# A helical minibinder against a plant MI domain

The starting design is a 92-residue minibinder that lays two helices across a helical face of its target, an MI domain-containing protein from Petrosaviidae.

Target sequence: MPSAPVTSPTPSQKTTAAPKSNPNELRKKTISLLEEYFHIRMLDEALECVKELQRPEYYPEVVKEAINLALDKGSNFVDPAVKLLEFLYSKKVFTPQDLATGCLLYGSMVDEIAIDLCQ

Starting design: DEDQEEMIREMLKIFLEALYDFRKALKRFKKEEDEDDDEDKAIRRALLMMFIKKIKKAVYEFAHFLSQIVEQLREDKEEDKERDRDEEDDDD

Backbone model:
């Protein structure tokens, strides 16, 4: 009987010793590529821009920002955002975990909005 | 699986449309200032709290759905490996 108690994950040690971009620069680059995508609507260019970030651990933040920008711009931007997220998933750039974590990150912004309204 | 990709697309659309409705309601709340009396402000705040709970539940359910897809894909791969094993032959 093969035992499969693999609930004890080996800690993934990501040695990110190449700080090409600090977090503020990553965020600016992400917003810029998303803003361009919402203007041009070219999925292949957005795919290349996301790959050029070379920071897969940042992909949940890209998902969060895509949702936030689309909702901020209006209902006409929901379909382009869905197409982008699904396209990056189908091209195996985003994992389902990236999508789920990005949605949870957006959910934490909802809490901040509620706190602001209580003031 | 292609059926799973279509399901993800439909779930994303429903999810983002629900989030848009929430943000739209939030903008209306911020726009309506001091013209409401104290009772109306309490009702609006209660509605906002309900919307926040619904959005968090939808986010959790969407994340749960994605986790089930990943787990299902791993189970399918394991079943294929077991089916590739030789079946027991009779002992001659």
């Amino acid at each position: 009987m093969p035992s499969a108690p693999v609930t004890s994950p080996t800690p993934s040690q990501k040695t990110t010793a190449a700080p090409k971009s600090n977090p503020n620069e990553l965020r600016k680059k992400t917003i810029s590529l998303l803003e361009e995508y919402f203007h041009i609507r070219m999925l292949d260019e957005a795919l290349e821009c996301v790959k050029e970030l070379q920071r897969p651990e940042y992909y949940p933040e890209v998902v969060k920002e895509a949702i936030n920008l689309a909702l901020d711009k209006g209902s006409n931007f929901v379909d382009p955002a869905v197409k982008l997220l699904e396209f990056l998933y189908s091209k195996k750039v985003f994992t389902p975990q990236d999508l789920a974590t990005g949605c949870l990150l957006y959910g934490s912004m909802v809490d901040e909005i509620a706190i602001d309204l209580c003031q | 699986d292609e059926d799973q990709e279509e399901m993800i697309r439909e779930m994303l659309k429903i999810f983002l449309e629900a989030l848009y409705d929430f943000r739209k309601a939030l903008k209306r709340f911020k726009k309506e200032e001091d013209e409401d009396d104290d009772e109306d402000k309490a009702i609006r705040r209660a509605l906002l709290m309900m919307f926040i709970k619904k959005i968090k539940k939808a986010v959790y359910e969407f994340a749960h759905f994605l986790s089930q897809i990943v787990e299902q894909l791993r189970e399918d791969k394991e079943e294929d490996k077991e089916r590739d094993r030789d079946e027991e032959d009779d002992d001659d």

Helix 1 runs from the target's Tyr89 past Val82 and Leu71 to Leu117, while helix 2 returns over Val110, Cys103, Ala100 and Pro96. The contact is mostly hydrophobic, with salt bridges from the binder's Lys13, Arg23 and Lys56 to the target's Asp79, Asp72 and Asp111, respectively. All structures and outcomes here are a model's predictions, plausible but untested by experiment.

Every edit is to the binder. Each mutant is built on the running best and compared with it, beginning with the starting design.

## 1. Positions 30 and 56

With methionine in place of Lys30 and tryptophan in place of Lys56, the mutant is predicted to bind far more weakly. Lys30 packs against the target's Leu117 and Lys56 pairs with Asp111, but the mutant cannot be placed reliably. Losing the salt bridge is a plausible cause, though either edit could be responsible.

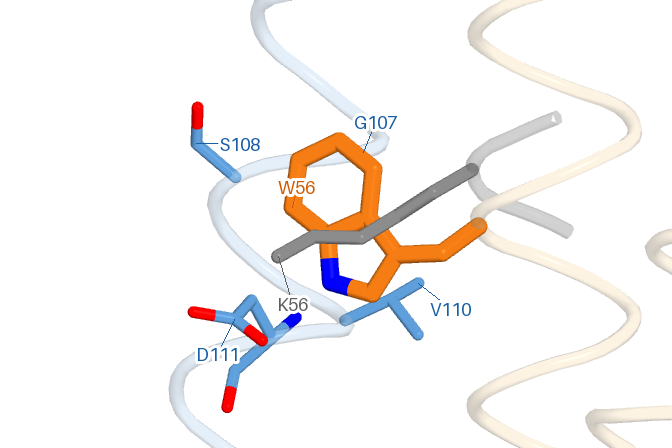
Tryptophan (orange) in place of Lys56 (gray), with the target's Val110, Asp111 and neighbors in blue. Only one of the repeated predictions is pictured each time, with dashes for its possible hydrogen bonds; only those that persist from model to model count as bonds in the text.

## 2. Positions 20 and 23

Serine in place of Tyr20, together with tyrosine in place of Arg23, is expected to hurt. Serine gives up the ring's packing on the target's Gly74 and Ser75. Tyr23 hydrogen-bonds to the target's Asp72, but lacks arginine's salt bridge there and its hydrogen bonds to Asn68 and Tyr106. This mutant cannot separate the two losses.

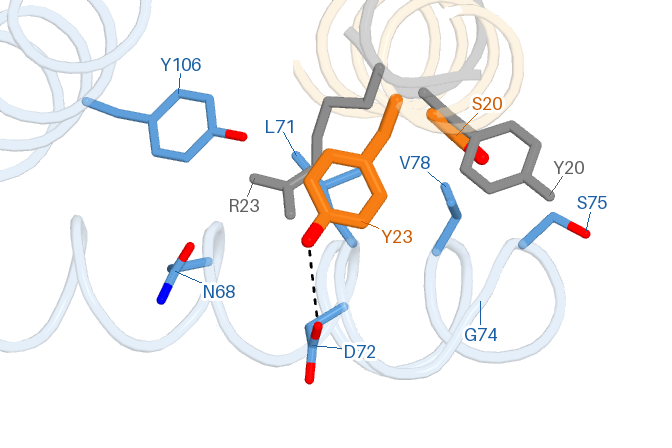
Serine in place of Tyr20 and tyrosine in place of Arg23, near the target's Leu71, Asp72 and Ser75.

## 3. Position 9

Lysine in place of Arg9 leaves predicted affinity about level. The side chain shifts from the target's Val82 to Glu86 and keeps its positive charge, so the two long bases seem interchangeable here.

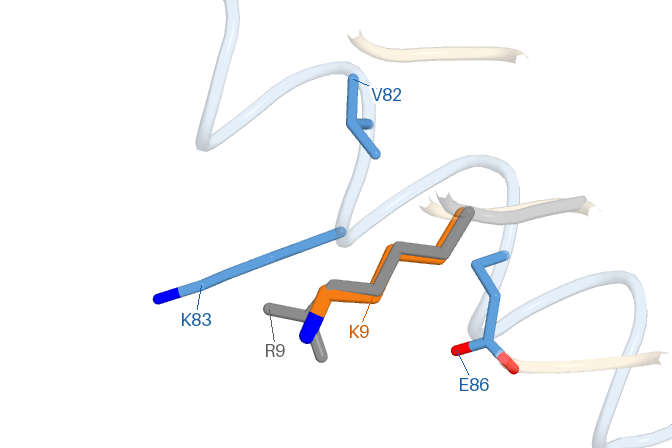
Lysine in place of Arg9, beside the target's Val82 and Glu86.

## 4. Positions 17 and 59

Leucine in place of Glu17 and leucine in place of Val59 make no real difference to the score. Leu17 packs on the target's Val78, which glutamate only grazes, and Leu59 meets the same Cys103 and Leu104 as valine. The extra hydrophobic contact brings no net return.

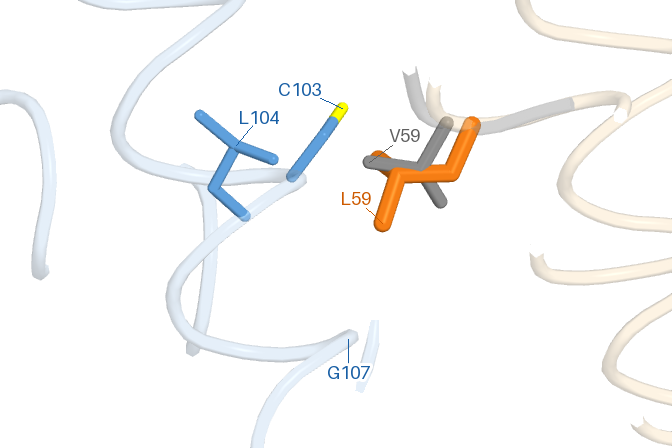
Leucine in place of Val59, by the target's Cys103, Leu104 and Gly107.

## 5. Position 63

With valine in place of Ala63, predicted binding is essentially unchanged. Both rest on the target's Ala100 and Leu104, which apparently leave room for a little more bulk without rewarding it.

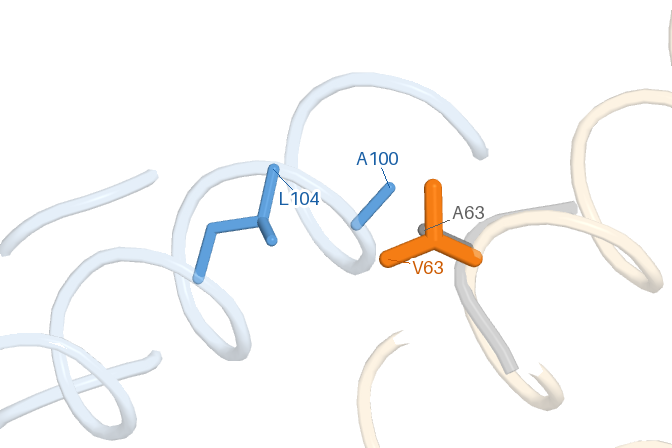
Valine in place of Ala63, facing the target's Ala100 and Leu104.

## 6. Position 66

Methionine in place of Leu66 is expected neither to help nor to hurt. It keeps the target's Leu99 and Ala100 covered and reaches Pro96, so a flexible hydrophobe of similar size seems to do the same job.

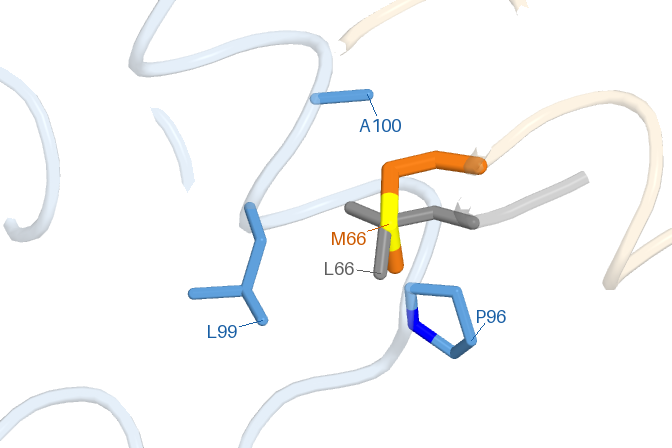
Methionine in place of Leu66, near the target's Pro96, Leu99 and Ala100.

## 7. Positions 22 and 66

A mutant with alanine in place of Phe22 and tryptophan in place of Leu66 is inferior by the score. Alanine loses the ring's hold on the target's Val110, and the binder's Ile52 leaves that residue too. Tryptophan extends its contacts to the target's Tyr89 and Pro96. Uncovering Val110 may be the cost, but so may crowding at position 66.

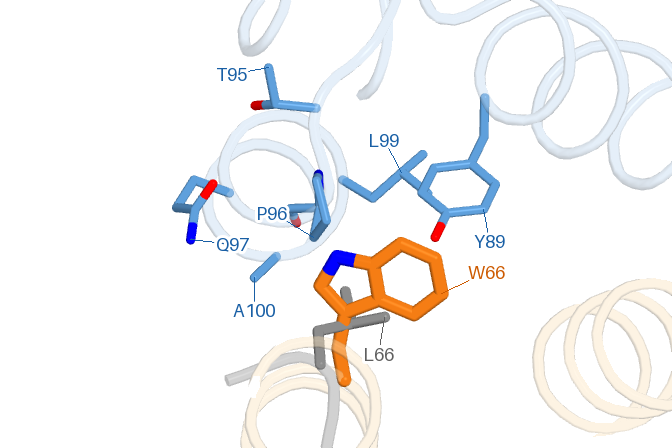
Tryptophan in place of Leu66, among the target's Tyr89, Pro96, Leu99 and Ala100.

## 8. Position 62

Predicted affinity falls with aspartate in place of Phe62. The phenyl ring packs on the target's Cys103, and without it the model finds no convincing arrangement. A short, charged side chain probably suits this nonpolar patch poorly.

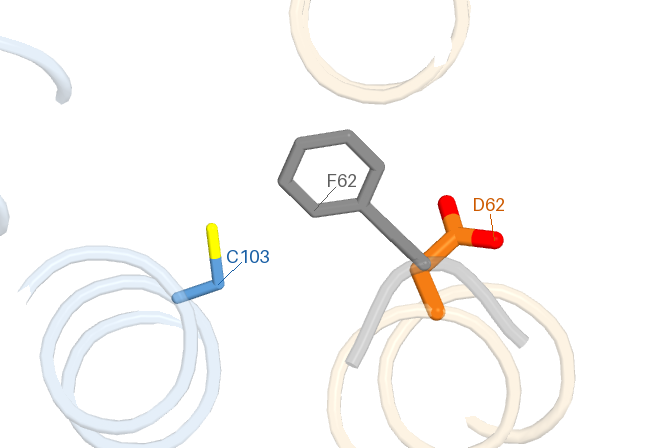
Aspartate in place of Phe62, opposite the target's Cys103.

## 9. Positions 5 and 15

Aspartate in place of Glu5, combined with histidine in place of Phe15, is predicted to bind more weakly. The mutant's position on the target is uncertain. Aspartate retains the negative charge that Glu5 holds near the target's Glu86, while histidine makes a ring that packs on Cys103 more polar. I suspect the histidine, but it is not tested alone.

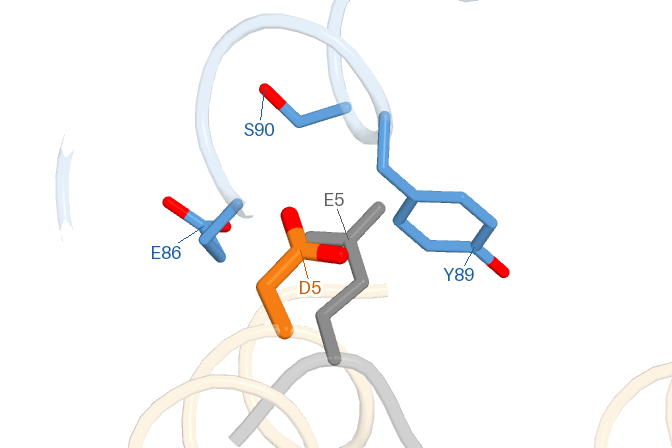
Aspartate in place of Glu5, near the target's Glu86, Tyr89 and Ser90.

## 10. Position 66

Serine in place of Leu66 is expected to hurt, and it leaves the docking uncertain. Since methionine is tolerated here, the likely problem is that a small polar residue cannot cover the target's Leu99 and Ala100.

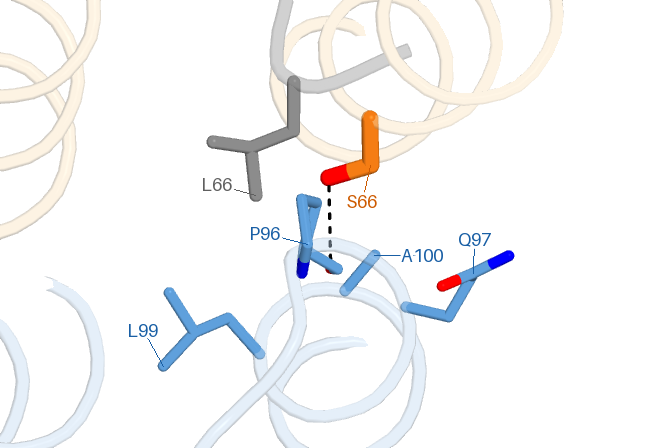
Serine in place of Leu66, by the target's Leu99 and Ala100.

## 11. Position 29

The score hardly moves with tyrosine in place of Phe29. Either ring packs on the target's Leu117, and the hydroxyl finds no evident partner. The starting design is still the running best.

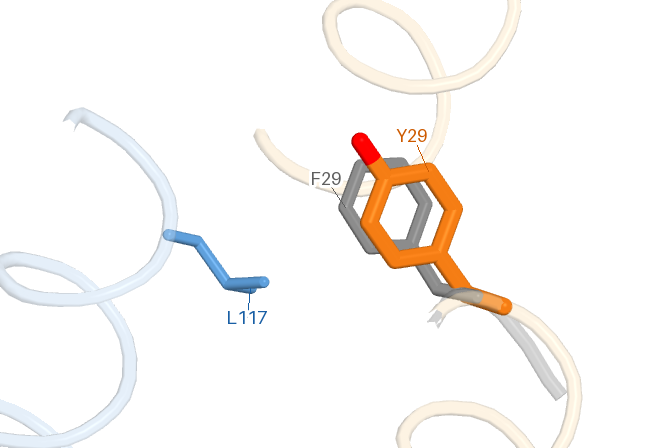
Tyrosine in place of Phe29, beside the target's Leu117.

## 12. Position 70

With glycine in place of Val70, predicted affinity rises sharply. Valine packs on the target's Pro96; glycine only brushes it, and the binder's Ile69 takes over. Elsewhere, the binder's Arg9 picks up the target's Glu86, and Phe29 leaves Leu117. Removing the side chain may let helix 2 settle better, though the contacts hardly explain so large a gain. This mutant becomes the running best.

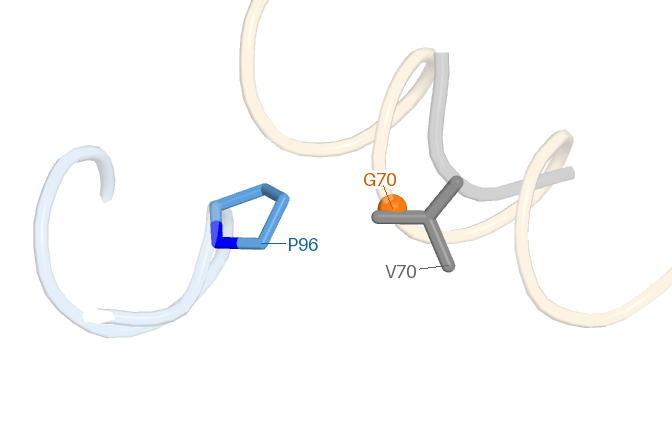
Glycine in place of Val70, next to the target's Pro96.

## 13. Position 63

Phenylalanine in place of Ala63 is inferior by the score. The ring keeps the target's Ala100 and Leu104 and adds Thr101, so more contact is no guarantee of improvement. Given that valine was tolerated earlier, the ring is probably too large for the gap.

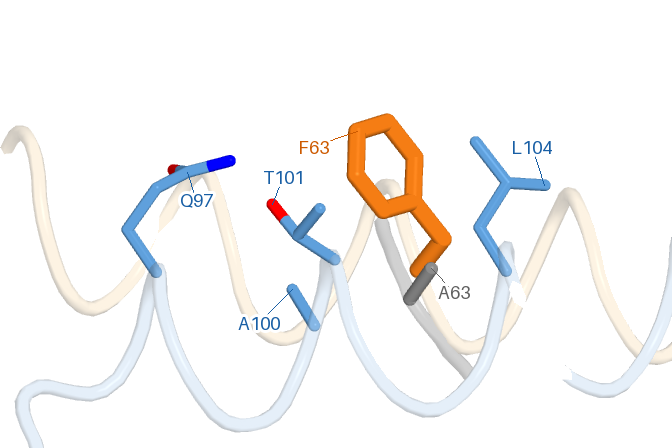
Phenylalanine in place of Ala63, near the target's Ala100, Thr101 and Leu104.

## 14. Position 59

The mutant with isoleucine in place of Val59 is predicted to bind more tightly. In the running best, valine packs only on the target's Leu104; isoleucine also reaches Cys103 and Gly107, and the binder's Phe29 regains Leu117. Leucine brought no gain in an earlier paired edit, so shape may matter as well as size. Ile59 joins Gly70 in the running best.

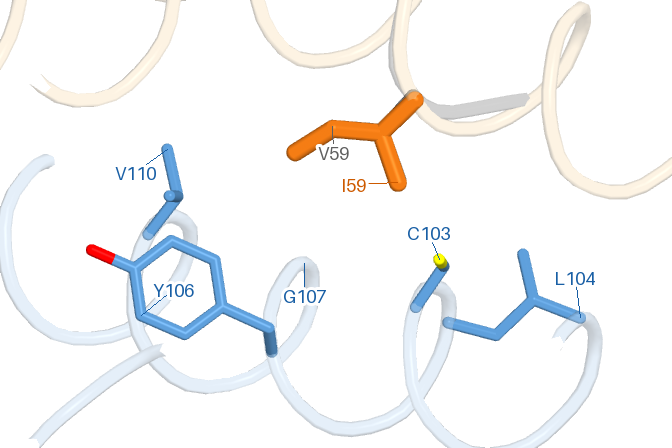
Isoleucine in place of Val59, by the target's Cys103, Leu104 and Gly107.

## 15. Positions 13 and 49

Glycine in place of Lys13 and isoleucine in place of Met49 leave predicted affinity much the same. The salt bridge to the target's Asp79 disappears, and position 49 keeps Cys118 but loses Ala114. That bridge looks dispensable, unless the other edit masks its loss.

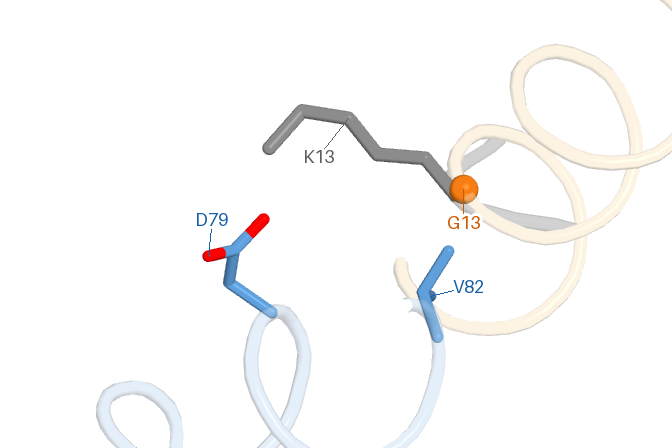
Glycine in place of Lys13, near the target's Asp79 and Val82.

## 16. Positions 9 and 22

Predicted affinity falls steeply with methionine in place of Arg9 and tyrosine in place of Phe22. Met9 packs on the target's Val82 and Glu86, and Tyr22 stays on Val110, although the binder's Phe29 loses Leu117. These modest shifts do not explain the drop. A lost positive charge near Glu86 or a hydroxyl in nonpolar surroundings could each contribute.

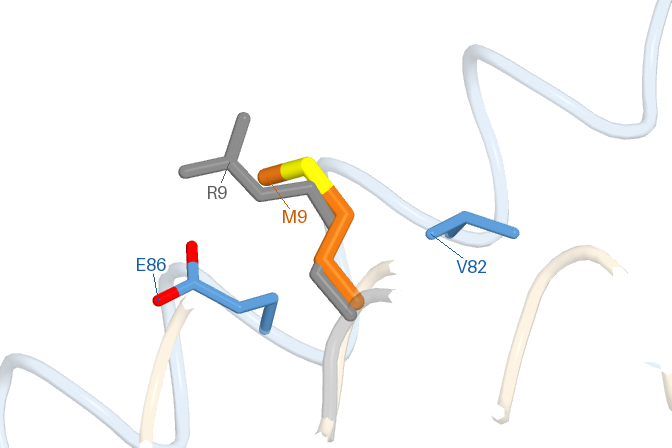
Methionine in place of Arg9, beside the target's Val82 and Glu86.

## 17. Positions 20 and 67

Serine in place of Tyr20, now with asparagine in place of Ser67, is superior by the score. Ser20 trades the ring's packing on the target's Leu71, Gly74 and Ser75 for glancing contact. Asn67, like serine, only skims the target's Gln97 and Ala100. The contacts offer no clear reason, and neither edit can be credited alone. Both are carried into the running best.

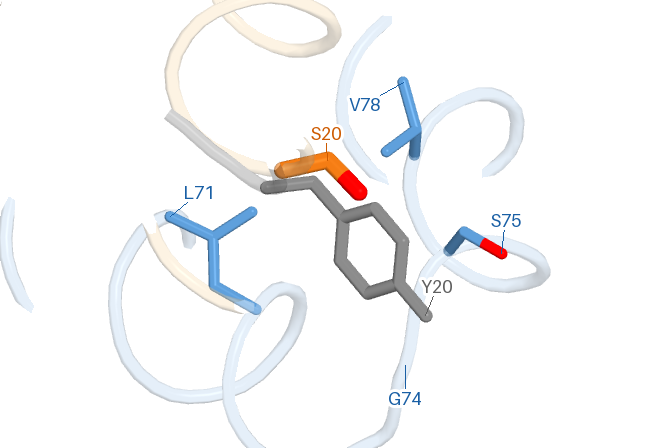
Serine in place of Tyr20, near the target's Leu71, Gly74, Ser75 and Val78.

## 18. Position 23

Tyrosine in place of Arg23, this time alone, is predicted to bind more weakly. It still packs on the target's Leu71, but exchanges the salt bridge with Asp72 for a hydrogen bond. The charge probably matters, which suggests this edit also hurt mutant 2.

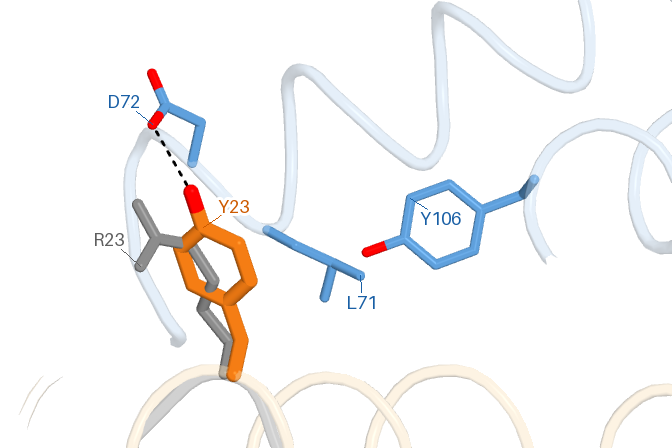
Tyrosine in place of Arg23, by the target's Leu71, Asp72 and Tyr106.

## The final design and what the target wants

The best design overall is mutant 17, which carries Ser20, Ile59, Asn67 and Gly70. It is predicted to bind far more tightly than the start, with a confidently modelled interface.

Final design: DEDQEEMIREMLKIFLEALSDFRKALKRFKKEEDEDDDEDKAIRRALLMMFIKKIKKAIYEFAHFLNQIGEQLREDKEEDKERDRDEEDDDD

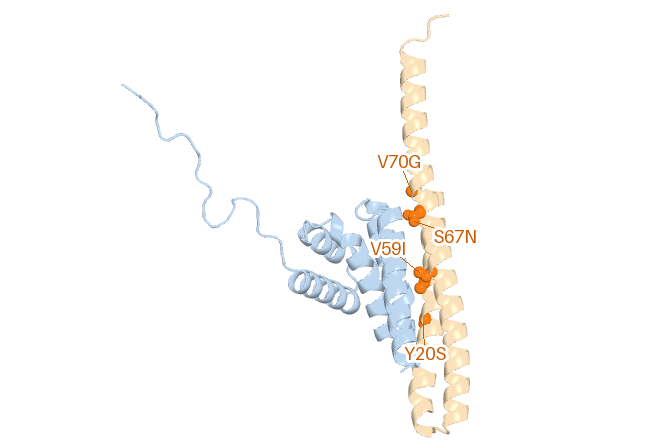
The final complex, with the target pale blue, the binder pale orange and side chains that differ from the start as orange spheres.

The predictions favor a closely fitted hydrophobic center. On helix 2, that means isoleucine at 59 against the target's Cys103, Leu104 and Gly107, phenylalanine at 62 on Cys103, a small residue at 63, and leucine or methionine at 66 over Leu99 and Ala100. Glycine at 70, which leaves the target's Pro96 to the binder's Ile69, gives the largest predicted gain.

On helix 1, the binder's Leu12, Leu16 and Leu19 supply packing that no edit tests. Phe15 and Phe22 seem worth keeping, on the evidence of paired edits, while position 20 does not need a ring.

Among the charges, the predictions favor Arg23 opposite the target's Asp72 and, less certainly, Lys56 opposite Asp111 and a basic residue at 9 near Glu86. They argue against aspartate at 62, serine at 66, a bulky ring at 63 and tyrosine at 23.